User: My target is YcgE, an uncharacterized helix-turn-helix transcriptional regulator from Bacillus subtilis.

Target: MSTRNSRSELEKTAVQLFRKLGTRTVLFHQAAAQALGLFPTDLKSADILNEAGPMTAGELGKKTGLSTGSVTALVDRLEKAGYVAREKDPNDRRRVVIVPLTASKKHIKDLFRPLSESTMDLCREYTEEELELIFSFVGKAADIMEEELERLKQ

Starting 75-residue minibinder: SILEELVEEFFEMAEDEDVDFDELFDVYFSIYFEVEEMLEENEEDGGDSEIELYLYLILAFTFFSLLIVYARRNN

Computed backbone of the complex, before any changes:
Amino acid sequence: MSTRNSRSELEKTAVQLFRKLGTRTVLFHQAAAQALGLFPTDLKSADILNEAGPMTAGELGKKTGLSTGSVTALVDRLEKAGYVAREKDPNDRRRVVIVPLTASKKHIKDLFRPLSESTMDLCREYTEEELELIFSFVGKAADIMEEELERLKQ
Amino acid sequence: SILEELVEEFFEMAEDEDVDFDELFDVYFSIYFEVEEMLEENEEDGGDSEIELYLYLILAFTFFSLLIVYARRNN
């Protein structure tokens, strides 16, 4: 309890905690999508539109691999939620393009704000010395990974 | 890899006091979706637990970095 078993138990706990943090991060993003009335794949499609710019439903279907019906339903959900708009191409009135809207980022950021504030409050529960120790561990781990990355590039 | 390039970009931007948070946020989501895709591929390939832990750590560290940057810029 005091020495060798304690360290071994701490090492196993660290692995469990790192996995828990990662899985809870994924679950948080899934719950955020649901709170916005979206499926997780809807957010991925919105991200594609934000990066690539306005495009037709056909082009979006090619980029996502979704069927025509699935893309139509997805765009309907994104439009209803305020993340995209359908607009006619000024150069071709028969073309309807899906245009990403910036309001979507505000809605997601508002969902993240309480967690962001709680994260800072958590940091305040520790002394500067304790935070320096925690960040030193993270920094040393990053240095180890960077050294290994450099070795693999050779 | 695409993930390594995204992570490098994310942290370069996060250290920049003048970075547009919306741009940082976009890079973060690219990391999130790439990690999710790699986690699915890893499950299909037999579920290597070391790869899974690596991906979870990347996601967690970038996410908490994003949250801290967000809190600092709004306070």
């Amino acid at each position: 309890m005091s020495t060798r078993n304690s360290r071994s138990e701490l090492e196993k706990t660290a692995v469990q905690l790192f996995r828990k943090l990662g899985t809870r991060t994924v679950l948080f993003h899934q719950a955020a999508a649901q709170a916005l009335g979206l499926f997780p794949t809807d957010l991925k499609s919105a991200d594609i539109l934000n990066e690539a710019g306005p495009m037709t439903a056909g082009e979006l279907g090619k980029k996502t691999g979704l069927s025509t019906g699935s893309v139509t339903a997805l765009v309907d959900r994104l439009e209803k939620a305020g993340y995209v708009a359908r607009e006619k191409d000024p150069n071709d009135r028969r073309r309807v393009v899906i245009v990403p809207l910036t309001a979507s980022k505000k809605h997601i950021k508002d969902l993240f704000r309480p967690l962001s504030e709680s994260t800072m409050d958590l940091c305040r529960e520790y002394t500067e010395e304790e935070l320096e120790l925690i960040f030193s561990f993270v920094g040393k781990a990053a240095d180890i990974m960077e050294e290994e990355l450099e070795r693999l590039k050779q | 890899s695409i993930l390594e390039e995204l992570v490098e970009e994310f942290f370069e931007m996060a250290e920049d006091e003048d970075v547009d948070f919306d741009e940082l946020f976009d890079v973060y989501f690219s990391i999130y979706f790439e990690v999710e895709e790699m986690l699915e591929e890893n499950e299909e390939d037999g579920g290597d637990s070391e790869i899974e832990l690596y991906l979870y750590l990347i996601l967690a560290f970038t996410f908490f970095s994003l949250l801290i940057v967000y809190a600092r810029r709004n306070n």

What is the site like?

Expert: It is mostly helical, mixing hydrophobic target residues such as Phe18, Phe112 and Met145 with charged ones such as Arg19, Lys105 and Lys109. Every structure and binding outcome here is computed, not measured.

User: Do isoleucine in place of Ser49, asparagine in place of Tyr70 and tyrosine in place of Ala71 undermine the starting binder?

Expert: Yes, they undermine predicted binding. Originally, Ser49 hydrogen-bonds to target Arg19, Tyr70 lies against target Lys109 and Phe112, and Ala71 meets target Ser116. This candidate has no reliable pose, so its contacts are unknown.

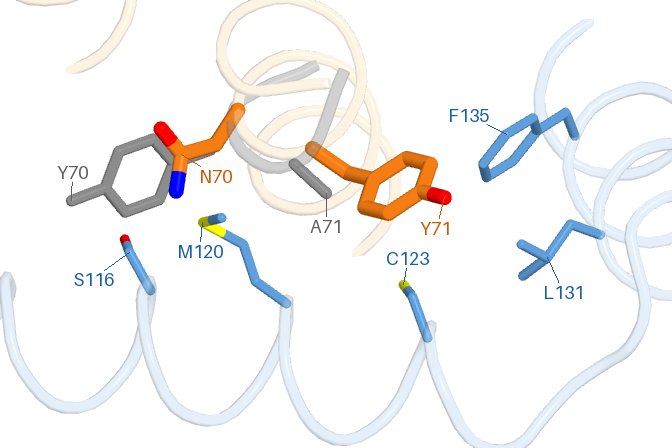
Tyrosine in place of Ala71 and asparagine in place of Tyr70 near target Ser116 and Met120, with the old binder overlaid on the new pose (old side chains gray, new orange, target blue). In every panel, a dashed line is a polar contact in that particular model; only those that persist from model to model count as bonds in the text.

User: Is affinity gained or lost with tyrosine in place of Asp26, glutamate in place of Tyr32 and serine in place of Ala71?

Expert: Much predicted affinity is lost. Removing Asp26's salt bridge to target Lys105, or Tyr32's ring from target His29, may matter, but the new placement is too uncertain to tell.

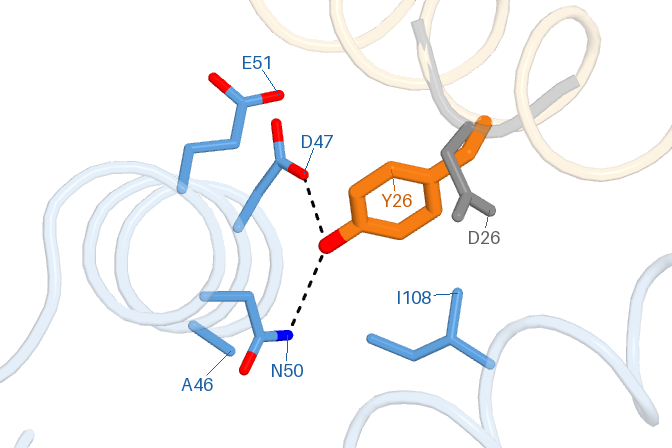
Tyrosine in place of Asp26 near target Asp47 and Glu51, with the old binder overlaid.

User: Do lysine in place of Glu4 and methionine in place of Leu57 make a weaker binder?

Expert: No, a stronger one is predicted, and it becomes the running best. Glu4 only grazes target Leu149, whereas Lys4 forms a salt bridge with target Glu150. Flexible Met57 keeps leucine's contact with target Phe18 and also reaches Met145. Either swap could be responsible.

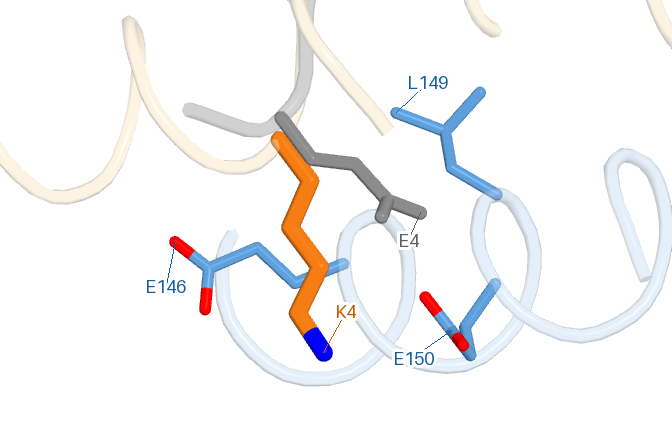
Lysine in place of Glu4 near target Glu146, Leu149 and Glu150.

User: Would you expect serine in place of Glu36 and valine in place of Ile58 to loosen the hold?

Expert: No, the modelled hold is about the same, and neither is kept. Glu36 has little contact to lose, while the smaller Val58 gives up target Leu149 but retains Met145.

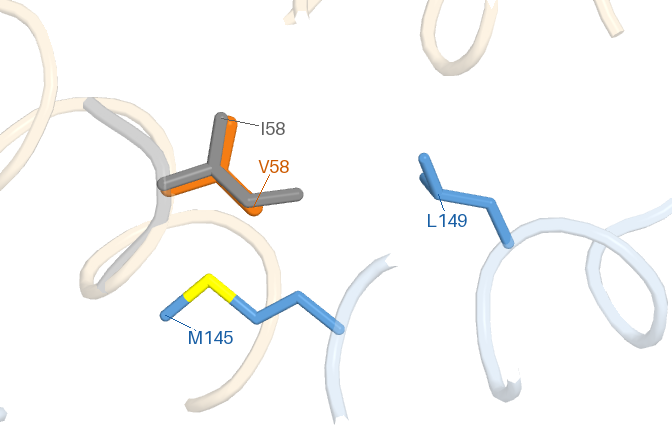
Valine in place of Ile58 near target Met145 and Leu149.

User: Do phenylalanine in place of Met57 and serine in place of Ala60 undermine the running best?

Expert: Yes, the prediction is worse. Phe57 leaves target Phe18 for Val138, Ala141 and Ala142. Ser60 adds a hydrogen bond to target Gly22's backbone, which may not repay burying a polar group beside target Leu21.

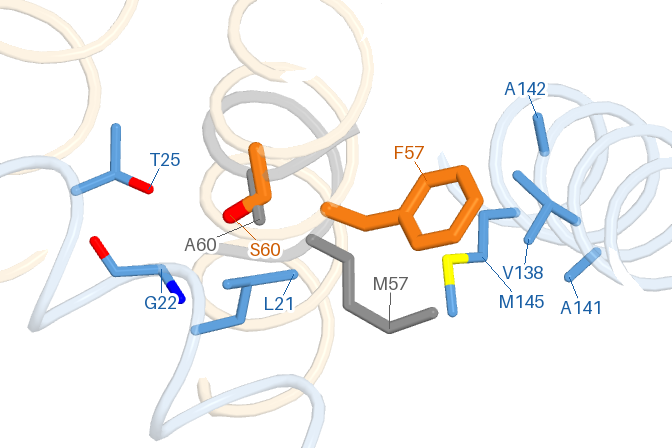
Phenylalanine in place of Met57 and serine in place of Ala60 near target Leu21, Gly22 and Met145.

User: Does a candidate with leucine in place of Tyr54, asparagine in place of Tyr56 and valine in place of Ile58 gain or lose affinity?

Expert: It gains predicted affinity, and all three carry forward. Tyr54 meets only target Glu148, while Leu54 also nestles against target Met145, Leu149 and Leu152, plausibly a better hydrophobic fit. Asn56 trades target Thr23 for Arg19, and Val58 retains target Met145.

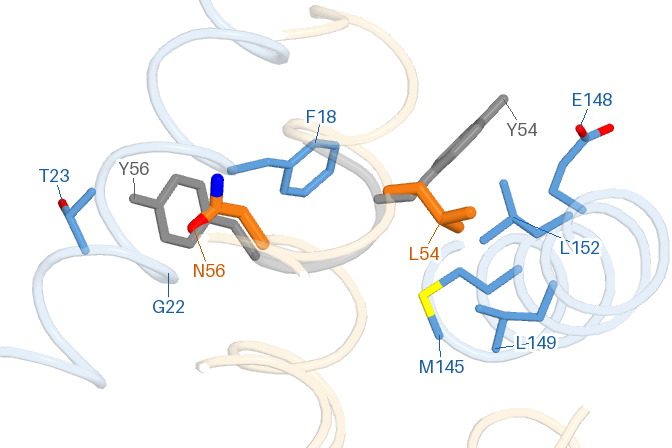
Asparagine in place of Tyr56 and leucine in place of Tyr54 near target Gly22, Met145 and Leu149.

User: Do tyrosine in place of Phe33 and aspartate in place of Glu37 weaken binding?

Expert: No, computed binding is essentially unchanged, so the running best stands. Tyr33 adds a hydrogen bond to target Lys44's backbone, and Asp37 pairs with its charge. Competition from water may cancel those gains.

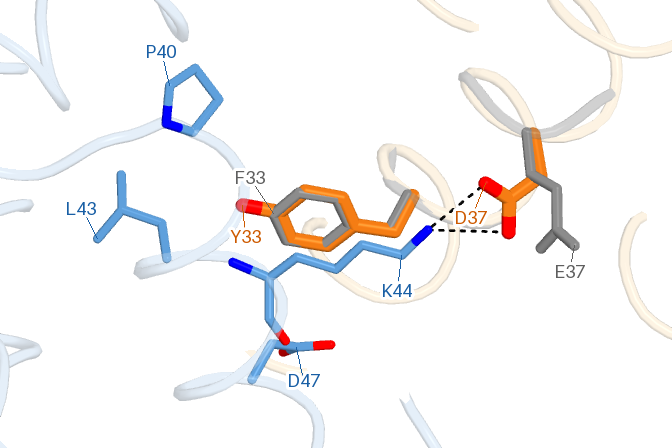
Tyrosine in place of Phe33 and aspartate in place of Glu37 near target Lys44 and Asp47.

User: Would glutamate in place of Lys4, tyrosine in place of Leu54 and tyrosine in place of Asn56 loosen the hold?

Expert: Yes, the predicted hold loosens greatly. Glu4 loses target Glu150, perhaps through repulsion, and of leucine's partners Tyr54 keeps only target Met145. Tyr56 regains target Thr23, apparently without compensating.

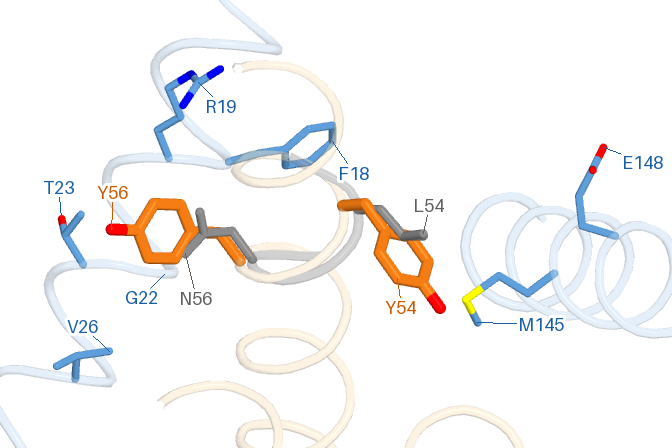
Tyrosine in place of both Asn56 and Leu54 near target Arg19, Thr23 and Met145.

User: Do tyrosine in place of Phe33, leucine in place of Phe63 and glycine in place of Leu67 undermine the running best?

Expert: Yes, severely, in the prediction. Tyr33 keeps its neighbours, but Leu63 loses target Phe28 and His29, and Gly67 loses target Leu115 and Thr119. The smaller residues probably leave a gap, and glycine may also destabilize the helix.

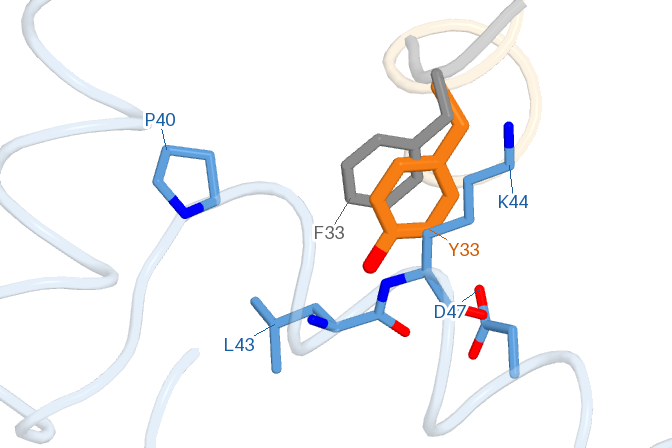
Tyrosine in place of Phe33 near target Leu43, Lys44 and Asp47.

User: Explain whether affinity rises or falls with histidine in place of Phe33, aspartate in place of Ser49 and threonine in place of Leu59.

Expert: Predicted affinity falls sharply. His33 hydrogen-bonds to target Lys44 and Asp47 but leaves Leu43. Asp49's backbone bonds to target Arg19, and Thr59 moves from target Gly22 to Thr25. Binder Lys4 and Val7 also lose target Leu149, so lost packing may outweigh the polar gains.

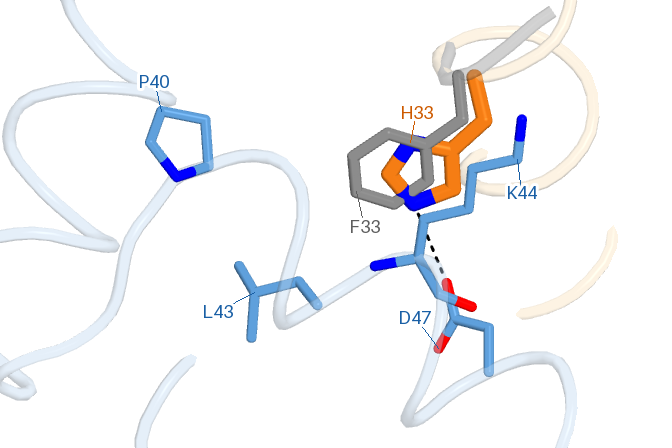
Histidine in place of Phe33 near target Leu43, Lys44 and Asp47.

User: Do tyrosine in place of Phe33, leucine in place of Ile51 and isoleucine in place of Phe61 make a weaker binder?

Expert: No, modelled binding is about level, and none is adopted. Tyr33 still meets target Leu43 and Lys44, and Leu51 still meets target Leu152. Ile61 loses target Phe18, Val138 and Met145 while gaining Ala142; the contacts don't explain why that costs so little.

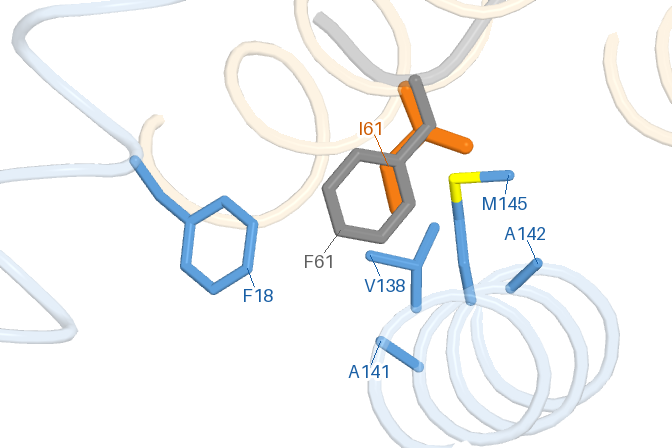
Isoleucine in place of Phe61 near target Phe18, Ala141 and Ala142.

User: Would you expect methionine in place of Phe29, tyrosine in place of Phe33 and methionine in place of Phe63 to loosen the hold?

Expert: No, the predicted hold tightens, making this the running best. Met29 loses target Ile108 and Phe112, Met63 loses only target His29, and Tyr33 keeps the same partners. The benefit may be indirect, since binder Phe11, Tyr28 and Leu59 now reach target Met145, Phe112 and Thr25, respectively.

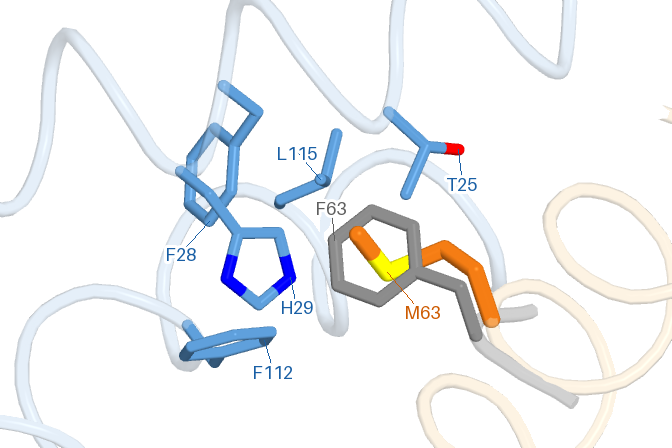
Methionine in place of Phe63 near target Phe28, Phe112 and Leu115.

User: Do aspartate in place of Phe21 and tryptophan in place of Glu52 undermine that design?

Expert: Yes, predicted binding suffers. Despite its opposite charge, Asp21 only brushes target Lys109, where Phe21 rests its ring. Trp52 forfeits the salt bridge to target Arg19, and binder Tyr70 slips off target Phe112 and Arg113.

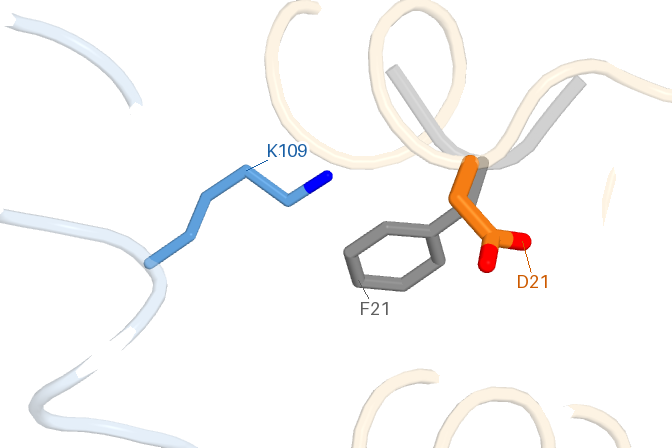
Aspartate in place of Phe21 near target Lys109.

User: Is affinity gained or lost with arginine in place of Val7, histidine in place of Glu8 and glutamine in place of Ser49?

Expert: Computed affinity is lost. Arg7 exchanges packing against target Leu149 for salt bridges to target Asp143 and Glu146, while His8 and Gln49 find no lasting partner. The binder shifts, and its Leu3 and Lys4 also leave that leucine, suggesting the hydrophobic contact matters more.

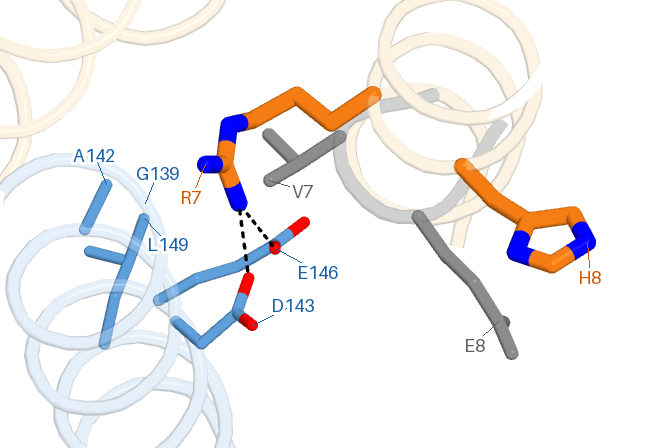
Arginine in place of Val7 and histidine in place of Glu8 near target Asp143, Glu146 and Leu149.

User: Do glutamate in place of Lys4, isoleucine in place of Phe61 and leucine in place of Met63 weaken binding?

Expert: Yes, it is predicted to be far weaker. Glu4 puts negative charge beside target Glu150, Ile61 loses target Phe18, Phe137 and Ala141, and Leu63 retains only target Phe112. Ile61 is tolerated in an earlier candidate, so the other swaps seem likelier causes.

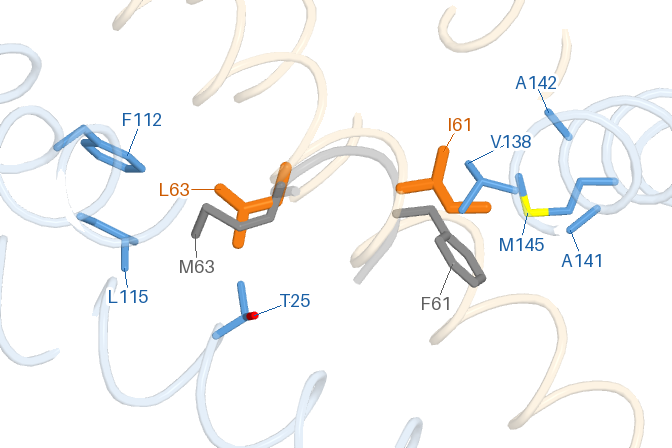
Isoleucine in place of Phe61 and leucine in place of Met63 near target Phe112, Val138 and Met145.

User: Would tyrosine in place of Asn56 and phenylalanine in place of Met63 loosen the hold?

Expert: No, the expected hold hardly changes, and the running best stays. Tyr56 adds target Thr23 and Phe63 adds target His29, perhaps offset by binder Phe11 and Tyr28 losing target Met145 and Phe112.

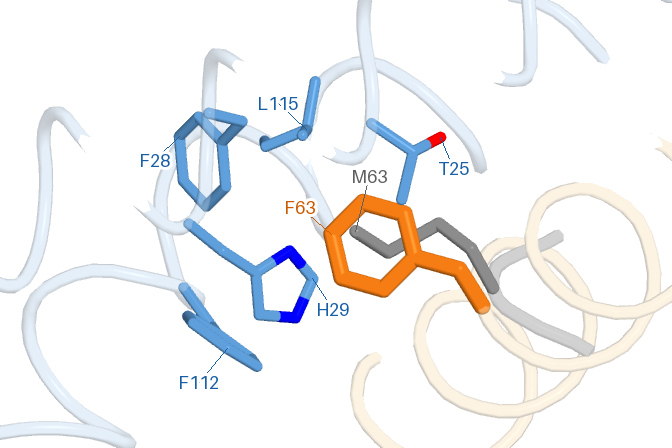
Phenylalanine in place of Met63 near target Phe28, His29 and Phe112.

User: Do tyrosine in place of Asp26 and tryptophan in place of Leu53 undermine the running best?

Expert: Yes, predicted binding is far worse. Tyrosine cannot preserve the salt bridge to target Lys105, and tryptophan may crowd Leu53's spot against target Val15 and Arg19. Without a trustworthy pose, both explanations are tentative.

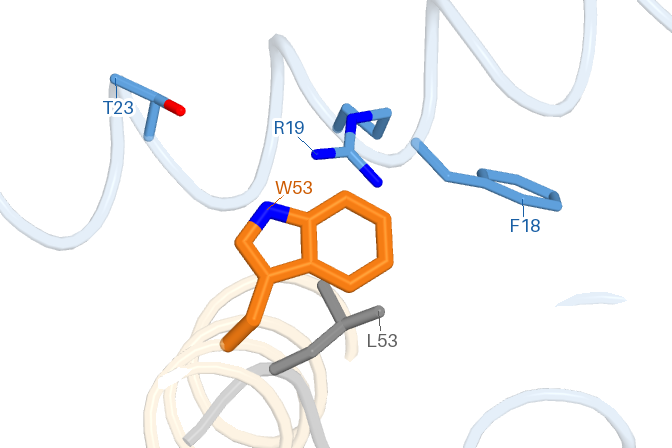
Tryptophan in place of Leu53 near target Phe18, Arg19 and Thr23, with the old binder overlaid.

User: Which design is best overall?

Expert: The candidate carrying Lys4, Met29, Tyr33, Leu54, Asn56, Met57, Val58 and Met63. It has a confidently modelled interface and is predicted to bind far better than the start.

Its sequence: SILKELVEEFFEMAEDEDVDFDELFDVYMSIYYEVEEMLEENEEDGGDSEIELLLNMVLAFTMFSLLIVYARRNN

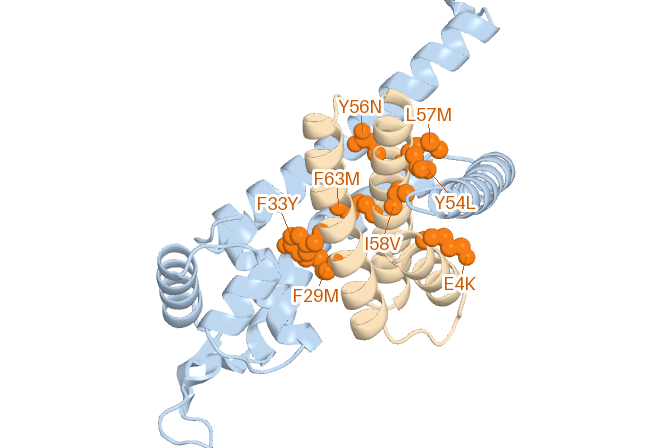
The final complex, with the target pale blue, the binder pale orange and changed side chains as orange spheres.

User: What does this target want from a binder?

Expert: The predictions favor a hydrophobic face on the binder's third helix: leucine at 54 and methionine at 57 around target Met145, methionine or phenylalanine at 63 and leucine at 67 around target Leu115, and tyrosine at 70 against target Phe112. On the other helices, they favor Val7 against target Leu149, Phe21 against target Lys109, and phenylalanine or tyrosine at 33 against target Leu43.

Around that core, they favor complementary charges: binder Lys4 near target Glu150, Asp26 with target Lys105, and Glu52 with target Arg19.

They argue against glutamate at 4, tyrosine at 26, leucine at 63, glycine at 67, and trading hydrophobic packing for polar bonds. Because the swaps come in groups, each single-position preference remains an inference.